Side-chain swaps in an antibody Fv against phosphoglycerate mutase

The target was phosphoglycerate mutase from Micromonosporaceae, or possibly one domain of it: MLVSCQEPKARQTLEPAGHVFTDARFNEVARNEPYHGDFRARRSAYLAGADHPGWEPREQVAARFDAGISHWHLRAATRPLVVATHGMAMTLWLADAINLADPPGFWDDIRLPDLFEVNLASRTADRVVSTLLFQSP

The starting Fv, numbered sequentially along each chain, was: VH: EVQLVESGAEVVKPGASVKMSCKASGYTFTKYAMHWIKQTPGQGLEWIGAINTKSGRTSYTQKFKVKATLTSDKSSSTAYMQLSSLTSEDSAVYFCARHRIYSVMRLDYWGQGTSVTVSS VL: DIVMTQSPASLTVSLGQRATISCRASKSLSKYNTNLLHWYQQRPGQPPKLLIYLASNLESGVPARFNGSGSGTDFTLNIHPVEEEDAATYYCQHSRKFPLTFGSGTKLEIK

Co-folded model of the target and the binder:
Amino acid sequence: MLVSCQEPKARQTLEPAGHVFTDARFNEVARNEPYHGDFRARRSAYLAGADHPGWEPREQVAARFDAGISHWHLRAATRPLVVATHGMAMTLWLADAINLADPPGFWDDIRLPDLFEVNLASRTADRVVSTLLFQSP
Amino acid sequence: EVQLVESGAEVVKPGASVKMSCKASGYTFTKYAMHWIKQTPGQGLEWIGAINTKSGRTSYTQKFKVKATLTSDKSSSTAYMQLSSLTSEDSAVYFCARHRIYSVMRLDYWGQGTSVTVSS
Amino acid sequence: DIVMTQSPASLTVSLGQRATISCRASKSLSKYNTNLLHWYQQRPGQPPKLLIYLASNLESGVPARFNGSGSGTDFTLNIHPVEEEDAATYYCQHSRKFPLTFGSGTKLEIK
Repeated sequence: MLVSCQEPKARQTLEPAGHVFTDARFNEVARNEPYHGDFRARRSAYLAGADHPGWEPREQVAARFDAGISHWHLRAATRPLVVATHGMAMTLWLADAINLADPPGFWDDIRLPDLFEVNLASRTADRVVSTLLFQSP
Repeated sequence: EVQLVESGAEVVKPGASVKMSCKASGYTFTKYAMHWIKQTPGQGLEWIGAINTKSGRTSYTQKFKVKATLTSDKSSSTAYMQLSSLTSEDSAVYFCARHRIYSVMRLDYWGQGTSVTVSS
Repeated sequence: DIVMTQSPASLTVSLGQRATISCRASKSLSKYNTNLLHWYQQRPGQPPKLLIYLASNLESGVPARFNGSGSGTDFTLNIHPVEEEDAATYYCQHSRKFPLTFGSGTKLEIK
């Protein structure tokens, strides 16, 4: 089961693997960012708990993301669920779902692209490394 | 084999500072956060704080925010804790303990402890 | 801060019998059908050792005679049958949020 946020680049990442559904619940944090300043520092502070005017509340981001996961997990049944999404929204959901100790640190460590396998029963996330990435033609 | 080897016992005077170390081996240092725990006979185990060994970010129990400073050195796989303005209440055994990042905050391996005695 | 309350403070159990240790949290530790509670054993002169994580999962190498149970705010560590090497102090710890806090400990003696 392949699901993406509404951003076209996220959907296009999954399309080679099959049909991709879209769901706005996986969209990035809605926010106003000033044209000036250190954008990474502001994003990191938000993930650490700072409130910024015009930014979506962290609890709302986590709740809508969780609702999306629950909806599509049920529809996927025994199939794996693959979600293409954005770093801050995913981080906020994982902070709650797997008890992340350092959400800004997790967010800083995300690669582009990156893939995580999440186990809710054991409350773990592991970065998946494709065997194709280590094979030389 | 995983090892956390802490620095040796300290006997210090009131008002001094002490910096203890926790050297890790047998695993990838930056895949684990390092936690520090104080043990005293009357108060049991108190969590002091933790450091993300890759980013250097720290969290502390409020009681220890001024007392303790956590740092780490990725190149030597060593975590450090400095205690400042020591009093007799700081006499205790101090443990380092690791927690695998991206998992629940359980402490799956502990160092042997560093004894600190503050006496005049 | 979440307060962790252990009882009893100490107990003496005959070899081969059952030891039961309780831990209560001031706030629910439940999420996603799991509980953010962990148990440690500390033998005299040694550091604590992780026994059980997520209330009921045995850490690798821990004997099956250790059993964790409970949910929400009330948790139990059972040891059956009790052996000589089980003489230790046992601590519960929550990981629901910072700061992490431990129970006050339960000292187990074997007779």

All structures and outcomes here were computed by a predictive model, with nothing measured at the bench.

The first variant, heavy Asn52Tyr with light Thr34Arg, scored far below the start. Heavy Asn52 in CDR-H2 had hydrogen-bonded to target Asp102, and light Thr34 in CDR-L1 to target Arg123. The model could not place the variant reliably. Extra bulk or repulsion between arginines may have hurt, but neither swap could be blamed individually.

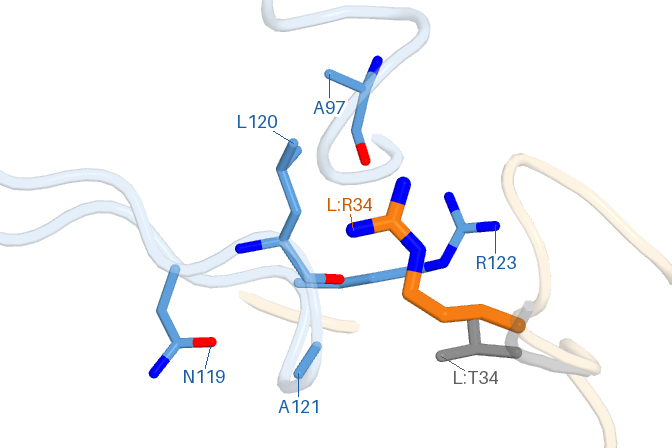
Light Thr34Arg, overlaid on the earlier pose near target Ala121 and Arg123, with the old side chain gray, the new one orange and target residues blue. In every panel, a dashed line is a polar contact in that particular model; the text goes by what most predictions agree on, which may be fewer bonds.

Heavy Val104Asn with heavy Met105Pro, both in CDR-H3, gave a better predicted binder and became the best design so far. Valine had simply rested against target Arg123. Asparagine kept that contact, paired its backbone with those of target Ile98 and Arg123, and added a side-chain hydrogen bond to the Ile98 backbone. Proline lay against target Asn99, whereas methionine had touched Ala101. The new bonds and a stiffer loop may both have helped.

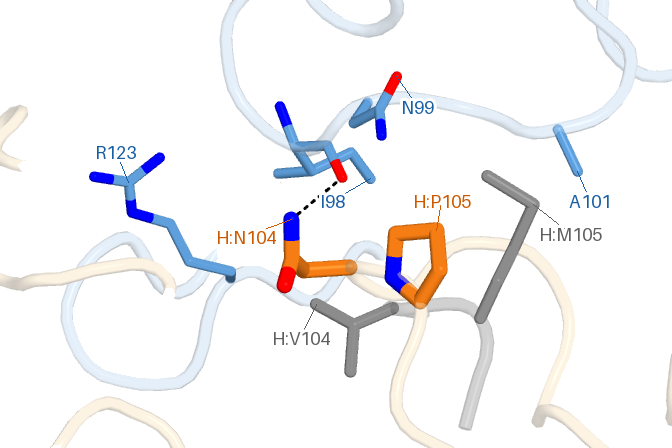
Heavy Val104Asn and Met105Pro beside target Ile98, Asn99, Ala101 and Arg123.

The calculation disfavored light Lys31Arg in CDR-L1. Both residues formed a salt bridge with target Asp96 and a hydrogen bond from their backbone to target Arg123. Arginine also bonded to the Asp96 backbone, but brought its positive charge close to Arg123, which lost its contact with light Leu36. Repulsion plausibly outweighed the extra bond, and lysine stayed.

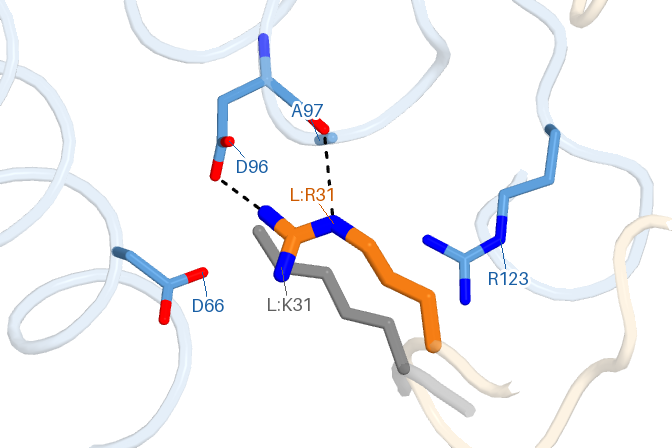
Light Lys31Arg near target Asp66, Asp96 and Arg123.

Heavy Arg57Gln with light Lys97Asp was far less likely to bind, by the model, and was dropped. Heavy Arg57 in CDR-H2 had lain against target Asp102 and Pro104, forming a salt bridge with the aspartate, while light Lys97 in CDR-L3 had only grazed target Asn99. Both swaps made the binder more negative, perhaps a poor match for this aspartate-rich site, but no dependable structure emerged to show the cause.

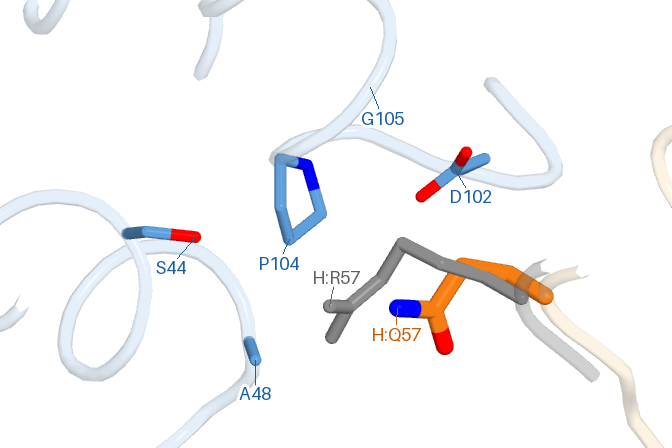
Heavy Arg57Gln near target Ser44, Asp102 and Pro104.

Heavy Ile101Leu scored above the best design so far and was carried forward. Neither side chain at this CDR-H3 position touched the target consistently. Next door, heavy Tyr102 gained packing against target Asp109, while heavy Lys54 came near the similarly charged target Arg127. An indirect adjustment of the loop seemed possible, though the contacts did not clearly explain the gain.

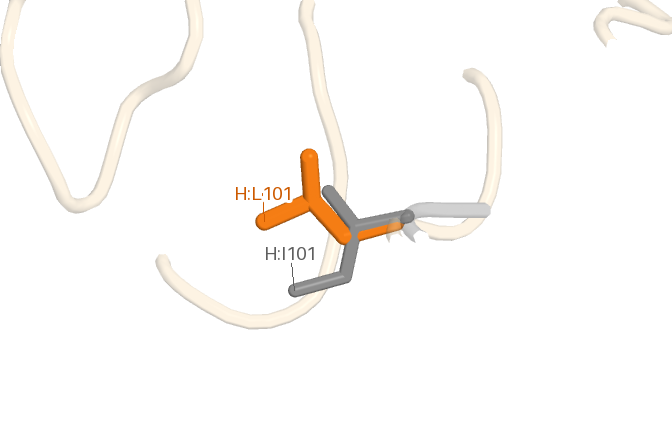
Heavy Ile101Leu, with no target residue near enough to draw.

Heavy Thr53Pro with light Leu36Val was favored by the calculation, and both swaps were kept. Heavy position 53 in CDR-H2 had no lasting target contact before or after, and light position 36 in CDR-L1 continued to touch target Arg123. Around them, new salt bridges joined heavy Arg57 to target Asp108 and light Lys31 to target Asp66. The light Thr34 backbone gained a hydrogen bond to target Arg123, while light Tyr32 lost one to target Trp93. Either swap might have helped by repositioning its neighbors.

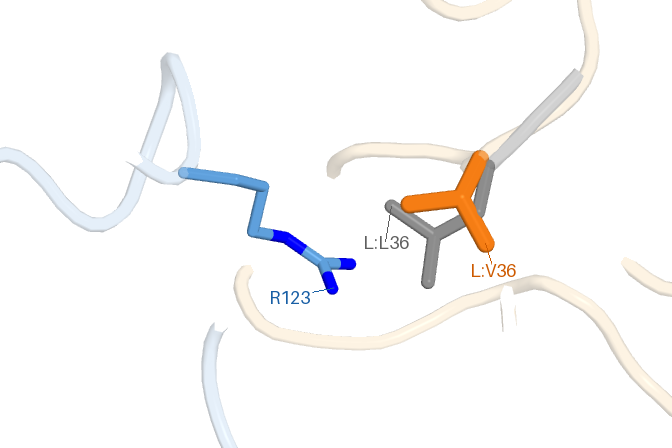
Light Leu36Val beside target Arg123.

Combining heavy Asn104Tyr and light Lys31Asn produced a much poorer predicted binder, which was set aside. Its placement was too uncertain to interpret. Tyrosine probably could not reproduce the short reach of asparagine to the target Ile98 backbone, and a neutral residue at light position 31 could not keep the salt bridges to target Asp66 and Asp96.

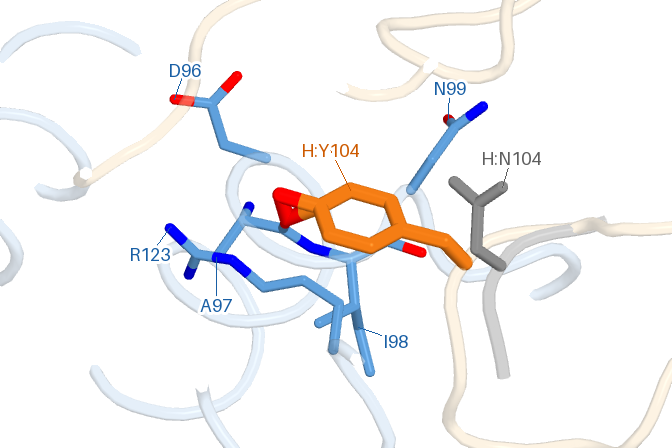
Heavy Asn104Tyr near target Ile98, Asn99 and Arg123.

Light Lys31Val alone scored far below the best design so far. Valine kept the backbone hydrogen bond to target Arg123 and touched target Ala97, but gave up both salt bridges. Arg123 also lost its bond to the light Thr34 backbone and its packing with light Val36. Together with the arginine result, this suggested that the position needed both the charge and the shape of lysine.

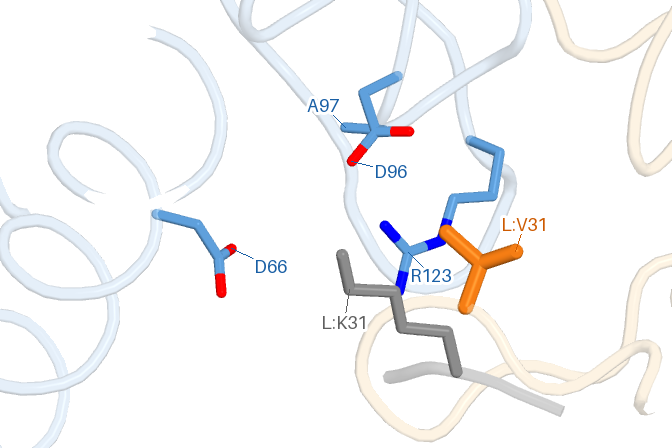
Light Lys31Val among target Asp66, Asp96, Ala97 and Arg123.

Heavy Arg57Gly scored about level with the best design so far and was not adopted. Arginine had hydrogen-bonded to target Ser44, paired with Asp108 and leaned on Asp102 and Pro104, whereas glycine merely brushed Asp102. Elsewhere, light Thr34 gained a bond to the target Ala121 backbone, and light Tyr32 lost packing against target Asp66. The arginine's contacts apparently added little on balance, perhaps because ordering a long, hydrated side chain carries a cost.

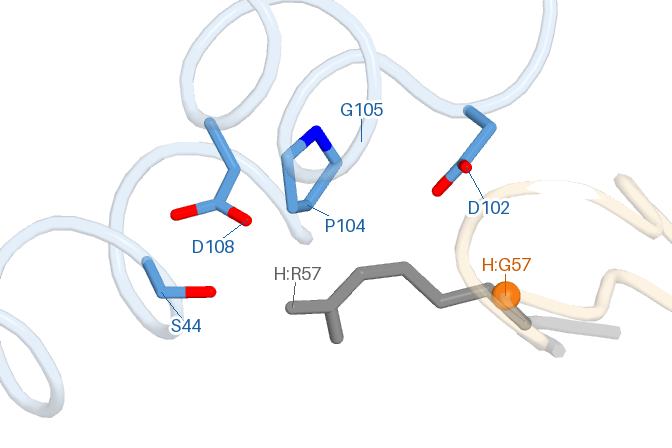
Heavy Arg57Gly near target Ser44, Asp102, Pro104 and Asp108.

The calculation strongly disfavored heavy Arg57His with heavy Asn104Lys, and found no convincing arrangement for the complex. Since heavy position 57 had tolerated glycine, lysine was the likelier culprit: it replaced the partner of the target Ile98 backbone with a long, positive side chain near target Arg123. Histidine could not be cleared, however, and neither swap was kept.

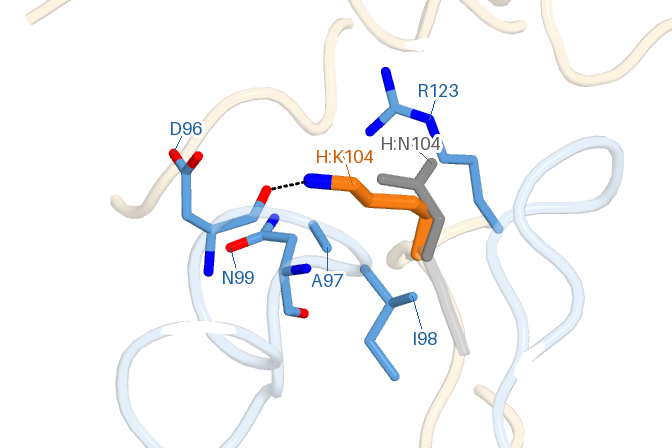
Heavy Asn104Lys near target Ile98, Asn99 and Arg123.

With light Tyr32Ser and light Phe98Tyr, the Fv was much less likely to bind, by the model. Light Tyr32 in CDR-L1 had hydrogen-bonded to target Asp66 and nestled against it, Ala97, Leu120 and Arg123. Serine scarcely reached that surface, and light Lys31 lost its bridge to target Asp66. The new tyrosine in CDR-L3 kept phenylalanine's contacts with target Asn99 and Ala101, so the missing ring at light position 32 looked the more probable cause, though it was not tested alone.

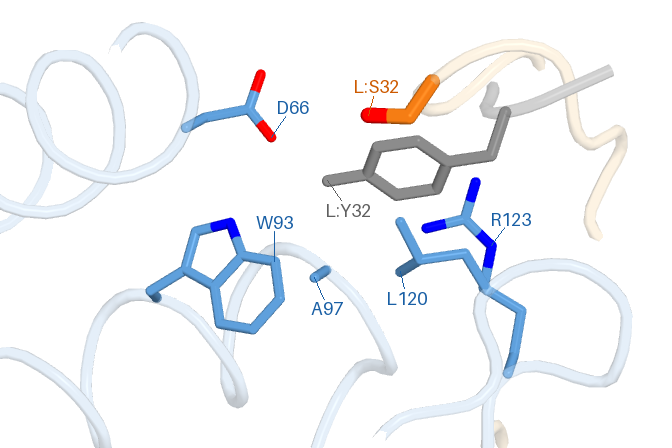
Light Tyr32Ser among target Asp66, Ala97, Leu120 and Arg123.

Heavy Asn104Val, a return to the starting residue, made a poorer predicted binder. Valine retained the backbone pairing and packing with target Arg123, but its side chain could not hydrogen-bond to the target Ile98 backbone. Light Tyr32 regained its bond to target Trp93 without making up the difference. This single swap isolated a contribution from asparagine, most likely through its bond to Ile98.

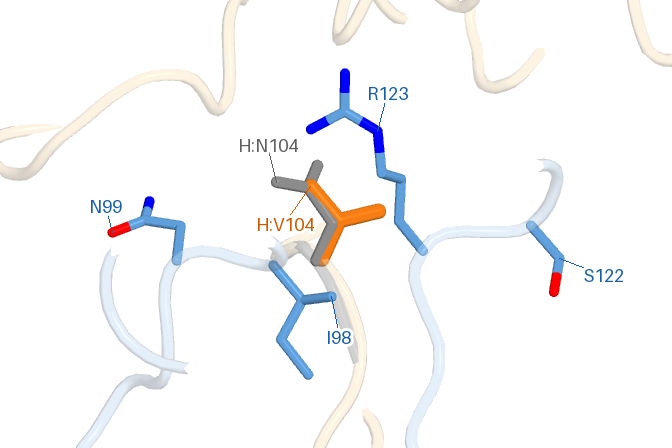
Heavy Asn104Val beside target Ile98 and Arg123.

Heavy Tyr102Trp was neither clearly favored nor disfavored, so tyrosine remained. Both rings at this CDR-H3 position sat against target Phe106, Asp109 and Ala125, and the backbone pairing with Ala125 survived. Tryptophan traded the hydrogen bond to target Asp109 and contact with Leu100 for contacts with Phe116 and Arg127, apparently an even exchange.

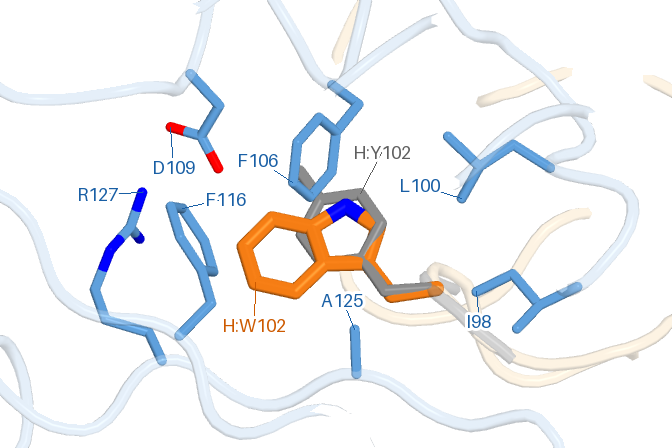
Heavy Tyr102Trp among target Phe106, Asp109, Phe116, Ala125 and Arg127.

Light Arg96Tyr with light Phe98Val, both in CDR-L3, scored far below the best design so far. Light position 96 only skimmed target Asn99 with either residue. Valine lost the packing that phenylalanine had made against target Asn99 and Ala101, and heavy Tyr102 lost its packing against target Asp109. Valine was probably too short, although the accompanying swap may have contributed.

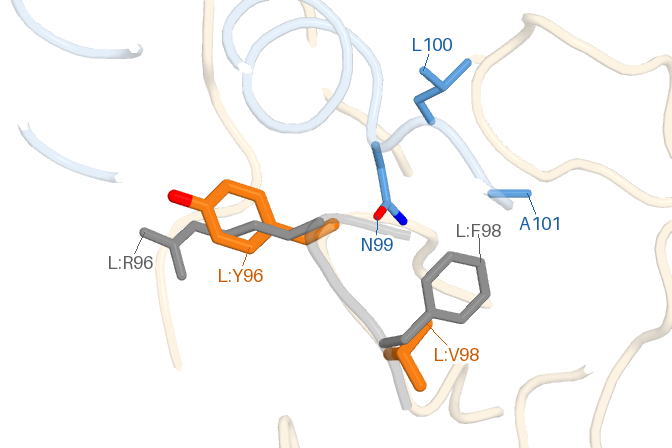
Light Phe98Val and Arg96Tyr near target Asn99, Leu100 and Ala101.

Heavy Arg100Asn with light Phe98Leu was a far poorer predicted binder. The CDR-H3 arginine had formed a salt bridge with target Asp126, and the phenylalanine had covered target Asn99 and Ala101. Neither replacement held a consistent contact, and heavy Asn104 exchanged its side-chain bond to target Ile98 for a backbone one. The costs of the lost charge and the lost ring could not be separated.

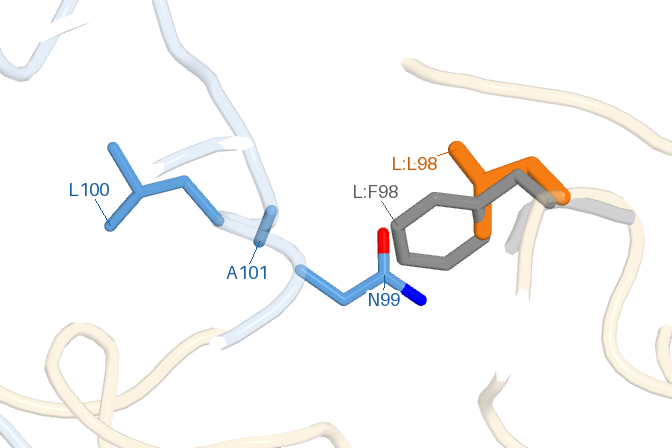
Light Phe98Leu near target Asn99, Leu100 and Ala101.

The best design overall carried heavy Thr53Pro, Ile101Leu, Val104Asn and Met105Pro, plus light Leu36Val. It scored far above the start and had a confidently predicted interface. Its sequence was: VH: EVQLVESGAEVVKPGASVKMSCKASGYTFTKYAMHWIKQTPGQGLEWIGAINPKSGRTSYTQKFKVKATLTSDKSSSTAYMQLSSLTSEDSAVYFCARHRLYSNPRLDYWGQGTSVTVSS VL: DIVMTQSPASLTVSLGQRATISCRASKSLSKYNTNVLHWYQQRPGQPPKLLIYLASNLESGVPARFNGSGSGTDFTLNIHPVEEEDAATYYCQHSRKFPLTFGSGTKLEIK

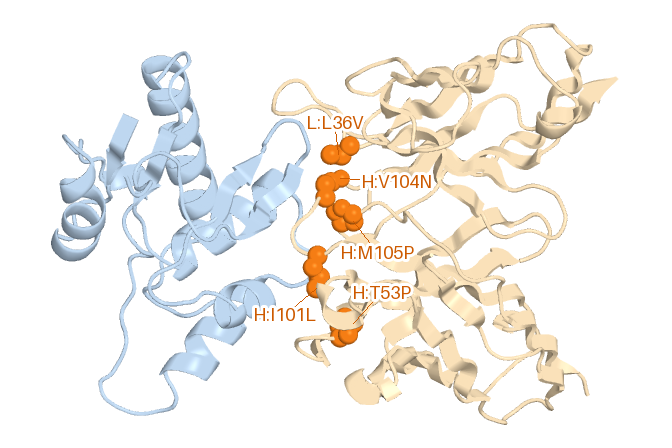
The final complex, with the target pale blue, the binder pale orange and side chains that differ from the start as orange spheres.

Against this target, the predictions most clearly favored lysine at light 31, bridging target Asp66 and Asp96, and asparagine at heavy 104, reaching the target Ile98 backbone. Heavy 102 accepted tyrosine or tryptophan against target Phe106 and Ala125. Paired swaps suggested, less firmly, keeping aromatic rings at light 32 and 98 and arginine at heavy 100 opposite target Asp126. Leucine at heavy 101 was favored without a consistent contact, while the well-connected heavy Arg57 could give way to glycine. The model's preferences argued against neutralizing or enlarging light Lys31, against valine at heavy 104, and probably against bulk or positive charge there, close to target Arg123.